Fitting a minibinder to the helical surface of TadD

A surface that mixes hydrocarbon side chains with polar ones poses a double problem: a binder must cover the former while replacing the hydrogen bonds that the latter made with water. This site on TadD, a Flp pilus assembly protein with TPR repeats from Gloeobacter kilaueensis, was such a surface.

Target sequence: MALGELAVLRQRQENFDAAGKHLTDALEYQQTILGPEHPSTLATLSNLITLQLEAGETSAAIQNFEAVLRAKERLLGPDHPDVALLVNNLGEAYLQQGELNTSENLLMRALDITVRQLGPEHPRVGIVLNNLAQIWQLKGNRGEALSLLERAVSILEYALGPEHPEVKRVLDNLAHIQQDVIQSKDTGADRARAPRPEANTPGSTDT

Starting minibinder, 67 residues: LDFYPGIGGSPEEQVRNQAEALLELIKALGPEKKDEAVEMFEDFAKYFDQEELIDEFKEELEEALSQ

Predicted complex (target, then binder):
Amino acid sequence: MALGELAVLRQRQENFDAAGKHLTDALEYQQTILGPEHPSTLATLSNLITLQLEAGETSAAIQNFEAVLRAKERLLGPDHPDVALLVNNLGEAYLQQGELNTSENLLMRALDITVRQLGPEHPRVGIVLNNLAQIWQLKGNRGEALSLLERAVSILEYALGPEHPEVKRVLDNLAHIQQDVIQSKDTGADRARAPRPEANTPGSTDT
Amino acid sequence: LDFYPGIGGSPEEQVRNQAEALLELIKALGPEKKDEAVEMFEDFAKYFDQEELIDEFKEELEEALSQ
């Protein structure tokens, strides 16, 4: 590793530590002076959550996510588009922890609100669909995951343009699932190897 | 399009949202906390590689405190 690259990495860690400390200090003032549910207090708490996720502190981030979500639900109502955005982000955090059912429930809620409040072609719909597709792929529902990703790409490409980083990310996901579907049809393994959490638990089928 | 507000947004959006939060805080605390607010913002902006926003924040802070 070049000495210049090492120095950059050390400076970034120092900046991260300082930013986290100052966000925490700002929160203390904000909670005392403005109150725990003030929009500025919630914005600073949301930025702290971002740093916690980048540090791999996902469990602590989820706790703070849930606090922000509860406050935003009280202030804005449970069907507000900003609540849906938080619900999507919380669902994504649970997805990263492998909590697929919790994540799916949150993402379905986020999708419902976002479609009703912002319309079915809004770019946020595309983002939620991409997250749902990842869950369905992990559950072995590859055809449904493919359908969701095709929809997500259509929405995001139209709204953001083909060169936008989010569009490129979702296109990569789409290509990956397309290859997986083709390989599953060629091998026939999709049905025989569907993931089940409890292999010794009686299922509805023996095939 | 990144996630809004503040969670999952772009680095620039996150830094701008924090600037607005600190300006609101300083309006409530008063001008004696100005230097502390600048330090908080500088460290946050540096982490996100948004140092060009620091001078803009300082100007906005001076305007807010002069009213």
């Amino acid at each position: 590793m070049a000495l210049g690259e090492l120095a950059v990495l050390r400076q970034r860690q120092e900046n991260f530590d300082a930013a986290g400390k100052h966000l925490t200090d700002a929160l203390e003032y904000q909670q005392t002076i403005l109150g725990p549910e003030h929009p500025s207090t919630l914005a600073t708490l949301s930025n702290l959550i971002t740093l916690q996720l980048e540090a791999g502190e996902t469990s602590a981030a989820i706790q703070n996510f849930e606090a922000v979500l509860r406050a935003k639900e009280r202030l804005l109502g449970p069907d507000h588009p900003d609540v849906a955005l938080l619900v999507n982000n919380l669902g994504e955090a649970y997805l990263q922890q492998g909590e697929l059912n919790t994540s799916e429930n949150l993402l379905m809620r986020a999708l419902d609100i976002t479609v009703r409040q912002l319309g079915p072609e809004h770019p946020r719909v595309g983002i939620v669909l991409n997250n749902l597709a990842q869950i369905w792929q992990l559950k072995g529902n590859r055809g449904e995951a493919l359908s969701l990703l095709e929809r997500a790409v259509s929405i995001l490409e139209y709204a953001l343009g083909p060169e936008h980083p989010e569009v490129k990310r979702v296109l990569d996901n789409l290509a990956h699932i397309q290859q997986d579907v083709i390989q599953s049809k060629d091998t026939g393994a999709d049905r025989a190897r569907a993931p089940r959490p409890e292999a010794n638990t009686p299922g509805s089928t023996d095939t | 399009l990144d996630f809004y507000p503040g969670i999952g947004g772009s680095p620039e959006e996150q830094v701008r949202n924090q600037a607005e939060a600190l300006l609101e805080l300083i309006k409530a605390l008063g001008p004696e906390k100005k230097d502390e607010a600048v330090e908080m913002f500088e460290d946050f902006a540096k982490y996100f590689d948004q140092e060009e926003l620091i001078d803009e924040f300082k100007e906005e802070l001076e305007e807010a405190l002069s009213q």

All structures and effects on binding were computed from models of the complex rather than measured.

At the start, the binder's N-terminal loop set Ile7 against target Ser46, Ile49, Phe65 and Asn89. Its first helix offered Gln18 as a hydrogen-bond partner for target Thr44 and Asn47, and its second laid Met40, Phe44 and Tyr47 across the target's helices.

Trial 1. Mutating binder Lys34 to Ile and Ala37 to Ile was predicted to boost binding greatly. Neither position, both in the second helix, touched the target steadily before or after, so contacts did not explain the gain. Better packing within the binder was one possibility. Both mutations were carried forward.

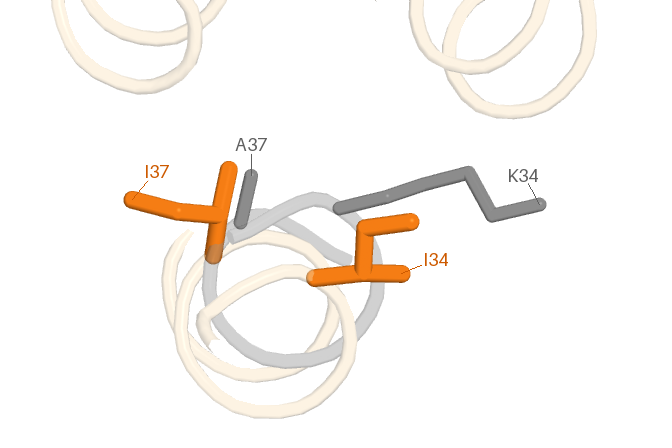
Lys34 to Ile and Ala37 to Ile, with old side chains gray and new ones orange; target residues, otherwise blue, were too distant to draw. Dashes in these pictures mark polar contacts in a single prediction; the discussion ignores those that don't recur across predictions.

Trial 2. Changing Tyr4 to Asp in the binder's loop was predicted to be harmless, though no improvement on the best design so far. The tyrosine had only grazed target Ile127, and the aspartate lay near the like charge of target Glu92 at no evident cost. Tyr4 stayed.

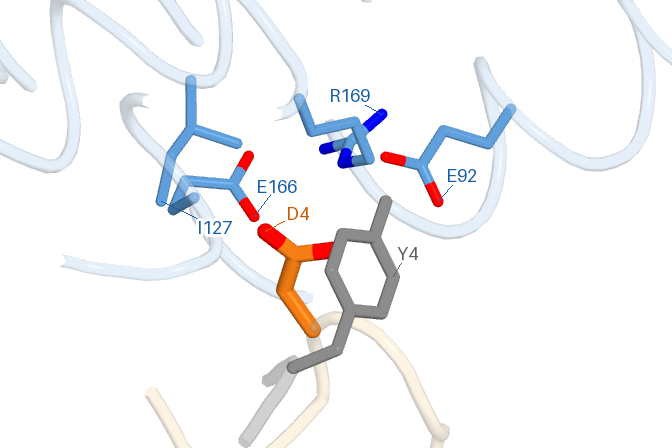
Tyr4 to Asp, with target Glu92, Ile127, Glu166 and Arg169.

Trial 3. A binder with Ile7 to Gly and Ile37 to Phe was predicted to bind worse. Ile7 had nestled among target Ser46, Ile49, Phe65, Leu86 and Asn89, whereas glycine only brushed the two polar members. Binder Phe37 reached target Tyr29, but binder Glu36 and Met40 stopped packing against that ring. Either loss could have outweighed the contacts gained elsewhere, and both mutations were dropped.

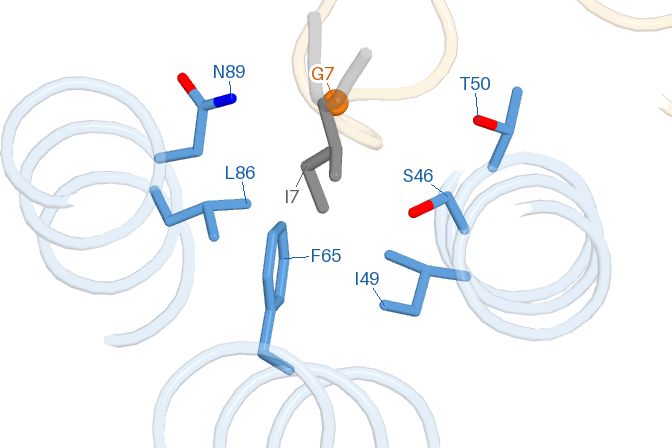
Ile7 to Gly, with target Ser46, Ile49, Phe65, Leu86 and Asn89.

Trial 4. Together, binder Phe3 to Ser and Leu22 to Val were predicted to diminish binding. The loop phenylalanine had rested on target Leu160 and His164, while serine merely skimmed target Ile127 and Glu166. In the first helix, valine lost a faint contact with target Ala26, and elsewhere binder Met40 left target Tyr29. Reduced nonpolar burial was a plausible cause. Neither mutation was kept.

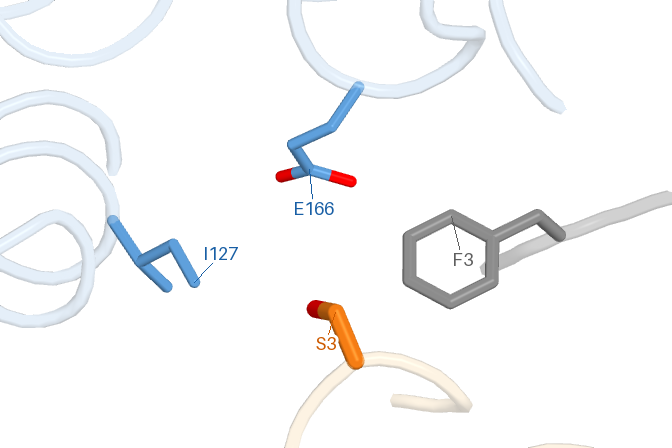
Phe3 to Ser near target Ile127 and Glu166, with the old binder laid onto the new pose.

Trial 5. Combining binder Asp2 to Gly, Ile7 to Gln, Glu24 to Asn and Ala28 to Met was predicted to be very harmful. The Gly2 backbone hydrogen-bonded to target Glu92, Asn24 traded packing on target His38 for a hydrogen bond to target Ser40, and Met28 met target Ile33 and Leu34. Binder Gln7, however, gave up the isoleucine's packing. A polar amide probably suited that largely nonpolar patch poorly, although its effect was not isolated. The set was discarded.

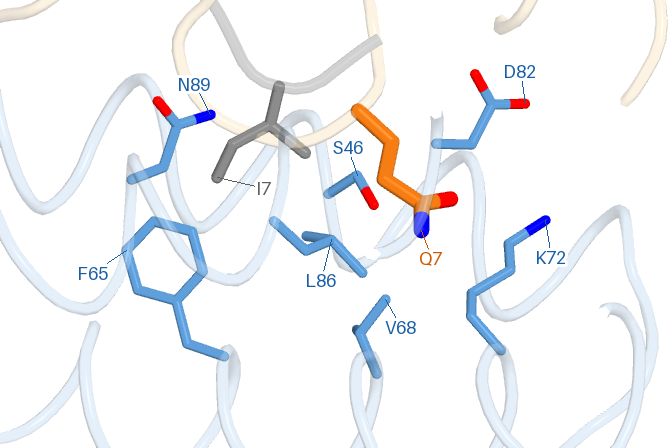
Ile7 to Gln, with target Ser46, Phe65, Lys72, Asp82 and Leu86.

Trial 6. Binder Tyr4 to His was predicted to leave binding about the same. Histidine lost the glancing contact with target Ile127 and found no steady partner. As with aspartate, this suggested that the tyrosine contributed little. The mutation was not adopted.

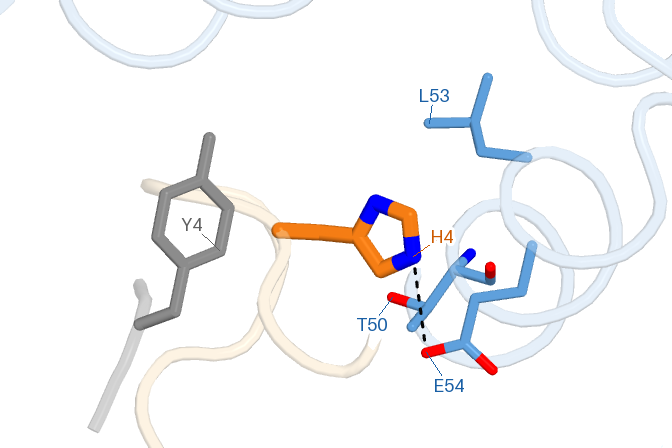
Tyr4 to His, with target Thr50, Leu53 and Glu54 and the old binder superimposed on the new pose.

Trial 7. In the binder's second helix, Glu39 to Asn was predicted to be neutral. Glutamate had leaned on target His22, and the shorter asparagine made no lasting contact, so that interaction appeared dispensable. Glu39 remained.

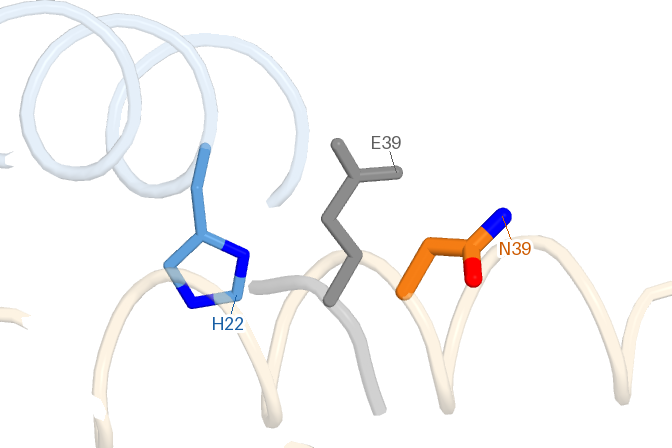
Glu39 to Asn, with target His22.

Trial 8. Mutating Ala21 to Gln in the binder's first helix was predicted to be harmful. Alanine had sat against target Ser40; glutamine added a hydrogen bond to it and reached target Ala43. Meanwhile, binder Gln14 lost its backbone hydrogen bond to target Asn47, and binder Gln18 and Ile7 lost packing on target Thr44 and Asn89, respectively. The larger side chain may have nudged the partners out of alignment. Ala21 was retained.

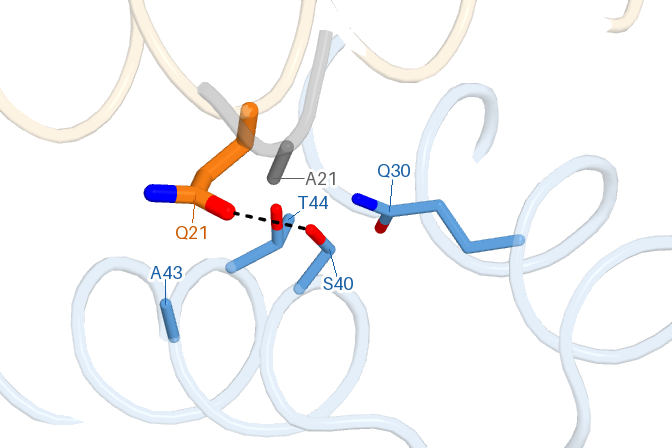
Ala21 to Gln, with target Gln30, Ser40, Ala43 and Thr44.

Trial 9. With Glu24 to Gln and Glu36 to Arg, the binder was predicted to bind far worse. Its residue 24 left target His38. Its Glu36 had both packed against and hydrogen-bonded to target Tyr29; arginine instead formed a salt bridge with target Asp25 and a hydrogen bond with target His22, close to the like charge of target Lys21. The new bonds apparently did not repay the combined costs, and the pair was rejected.

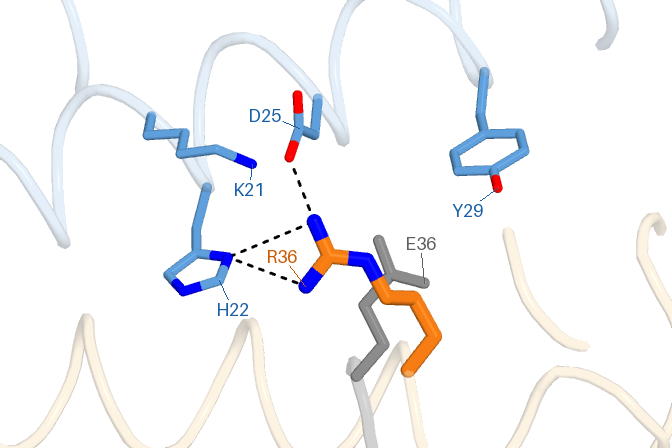
Glu36 to Arg, with target Lys21, His22, Asp25 and Tyr29.

Trial 10. Pro5 to Tyr in the binder's loop was predicted to make little difference. Proline had lightly touched target Leu85, Asn89 and Ile127, and tyrosine held no steady contact, so there seemed to be little to lose. The best design so far kept proline.

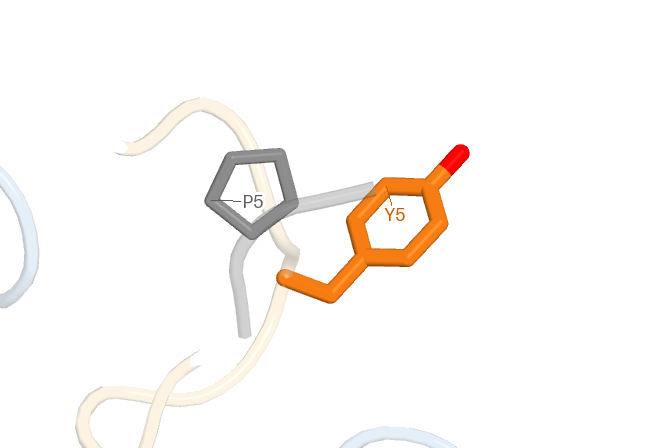
Pro5 to Tyr, with the old binder laid onto the new pose and no target residue near enough to draw.

Trial 11. Phe48 to Gln in the binder's second helix was predicted to be helpful. The ring had lain against target Leu51, whereas glutamine had no steady target partner. The contacts did not explain the gain, though a polar side chain might have better suited a partly exposed position. Gln48 was carried forward.

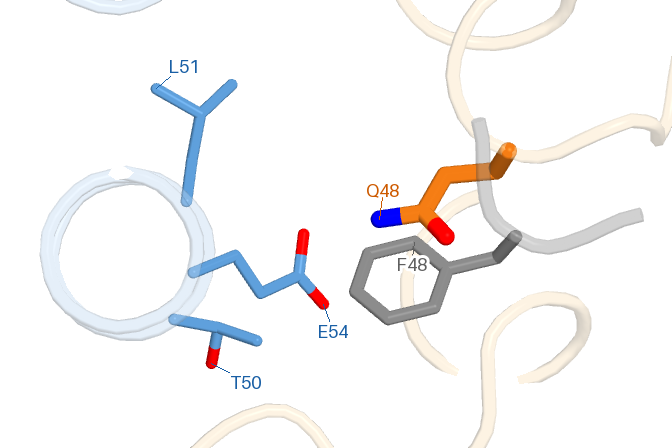
Phe48 to Gln, with target Thr50, Leu51 and Glu54.

Trial 12. Binder Leu1 to Trp, Phe3 to Arg, Gln18 to Met and Phe44 to Trp were together predicted to diminish binding sharply. Binder residue 1 moved from target Ile127 to a patch including target Gln134, Leu149 and Ile177. Arg3 exchanged packing on target Pro123, Leu160 and Glu166 for a backbone hydrogen bond to target Arg169. Binder Met18 and Trp44 preserved the earlier packing, but methionine lacked the hydrogen bonds to target Thr44 and Asn47. Both the displaced loop and the missing amide were plausible causes. None was kept.

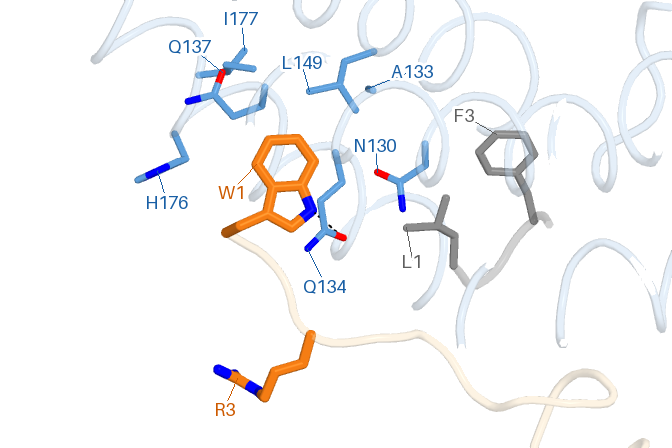
Leu1 to Trp and Phe3 to Arg, with target Gln134, Leu149 and Ile177 and the old binder laid onto the new pose.

Trial 13. A binder carrying Leu1 to Tyr, Gly6 to Gln, Gly8 to His and Glu36 to Phe was predicted to bind much worse. Its Tyr1 lost target Ile127, and its Gln6 and His8 made even less contact than the glycines, which may have allowed a bend that other residues resist. Binder Phe36 still met target Tyr29 but could not hydrogen-bond to it. Although binder Glu24 gained packing on target Ser40, the variant was set aside.

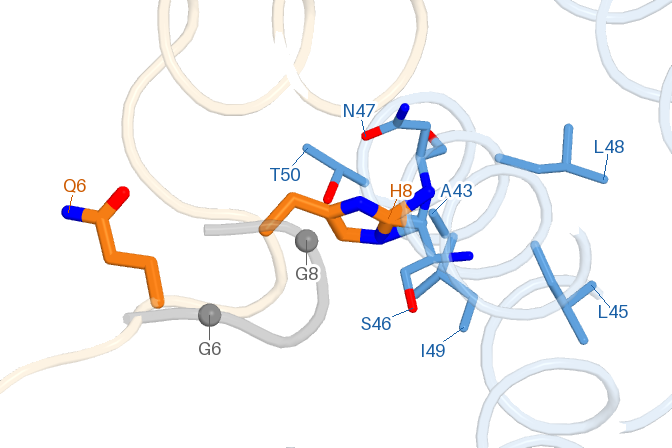
Gly8 to His and Gly6 to Gln, with target Ser46, Asn47, Ile49 and Thr50.

Trial 14. Binder Phe3 to Tyr, Tyr4 to Arg, Ala21 to Asp and Glu24 to Pro were jointly predicted to be severely harmful. The binder could not be placed reliably, so no new contacts could be read. Proline may have disrupted the first helix, and aspartate may have crowded target Ser40, but both ideas were conjecture. The best design so far stood.

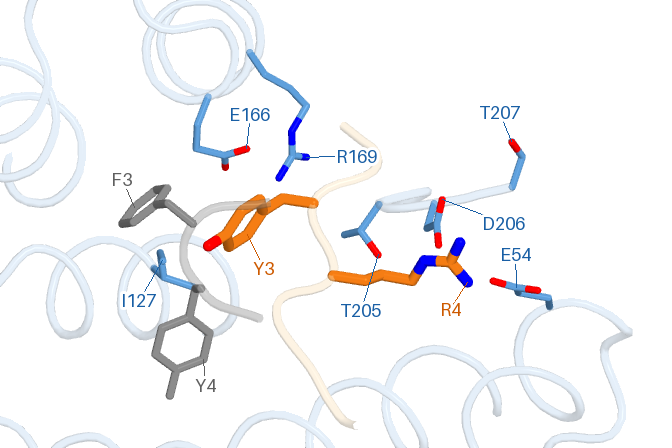
Phe3 to Tyr and Tyr4 to Arg, with the variant laid onto the earlier pose beside target Ile127, Glu166 and Arg169.

Trial 15. With Phe3 to Ile, Tyr4 to Asp, Asp43 to Ser and Gln50 to Leu, the binder was predicted to bind better. Its Ile3 kept target Pro123, Leu160 and Glu166 and added target Ile127, which its Asp4 also touched despite the nearby like charges of target Glu92 and Glu166. Binder Ser43 preserved the hydrogen bond to target His22, and binder residue 50 still had no steady contact. Binder Pro5 gained packing on target Leu85 and a backbone hydrogen bond to target Asn89, while binder Ile7 reached target Val68. The loop seemed better seated, but no single mutation could be credited. All were kept.

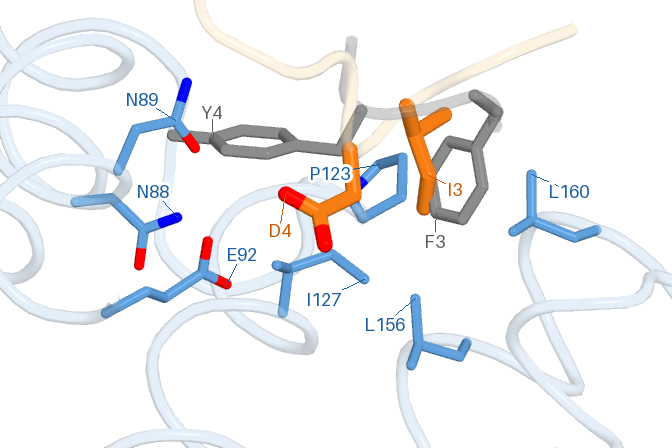
Phe3 to Ile and Tyr4 to Asp, with target Glu92, Pro123, Ile127 and Leu160.

The best design overall combined the mutations of trials 1, 11 and 15. It had a confidently modelled interface and was predicted to bind far better than the start.

Final sequence: LDIDPGIGGSPEEQVRNQAEALLELIKALGPEKIDEIVEMFESFAKYQDLEELIDEFKEELEEALSQ

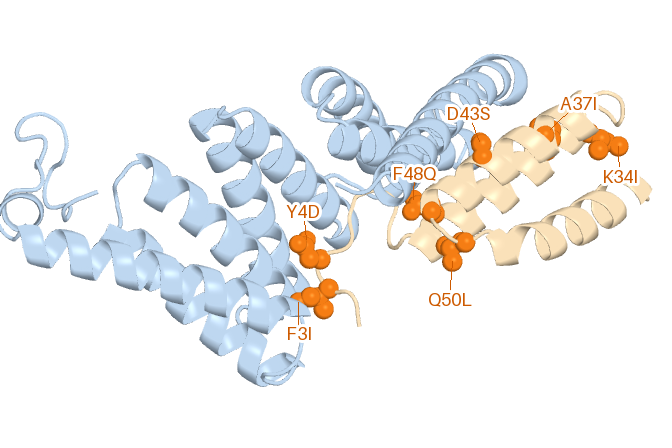
The final complex, with the target pale blue, the binder pale orange and side chains that differ from the start as orange spheres.

The predictions favored nonpolar side chains at two binder loop positions: Ile3 against target Pro123, Ile127 and Leu160, and Ile7 against target Ile49, Phe65, Val68 and Leu86. In the binder's helices, they favored a small residue at 21 opposite target Ser40, an amide at 18 for target Thr44 and Asn47, and a glutamate at 36 for target Tyr29. Of these positions, only 21 was tested alone. Binder Leu25, Leu29, Met40, Phe44 and Tyr47 supplied further packing, around target Tyr29, Leu23 and Leu51. Away from steady contact, the models preferred the binder's Ile34 and Ile37 as a pair, and Gln48, while its positions 4, 5 and 39 tolerated the single mutations tried. The predictions argued against bulk at binder position 21 and, less certainly, against tiny or polar residues at 3 and 7, replacing the glycines at 6 and 8, and gaining new hydrogen bonds at the expense of established packing.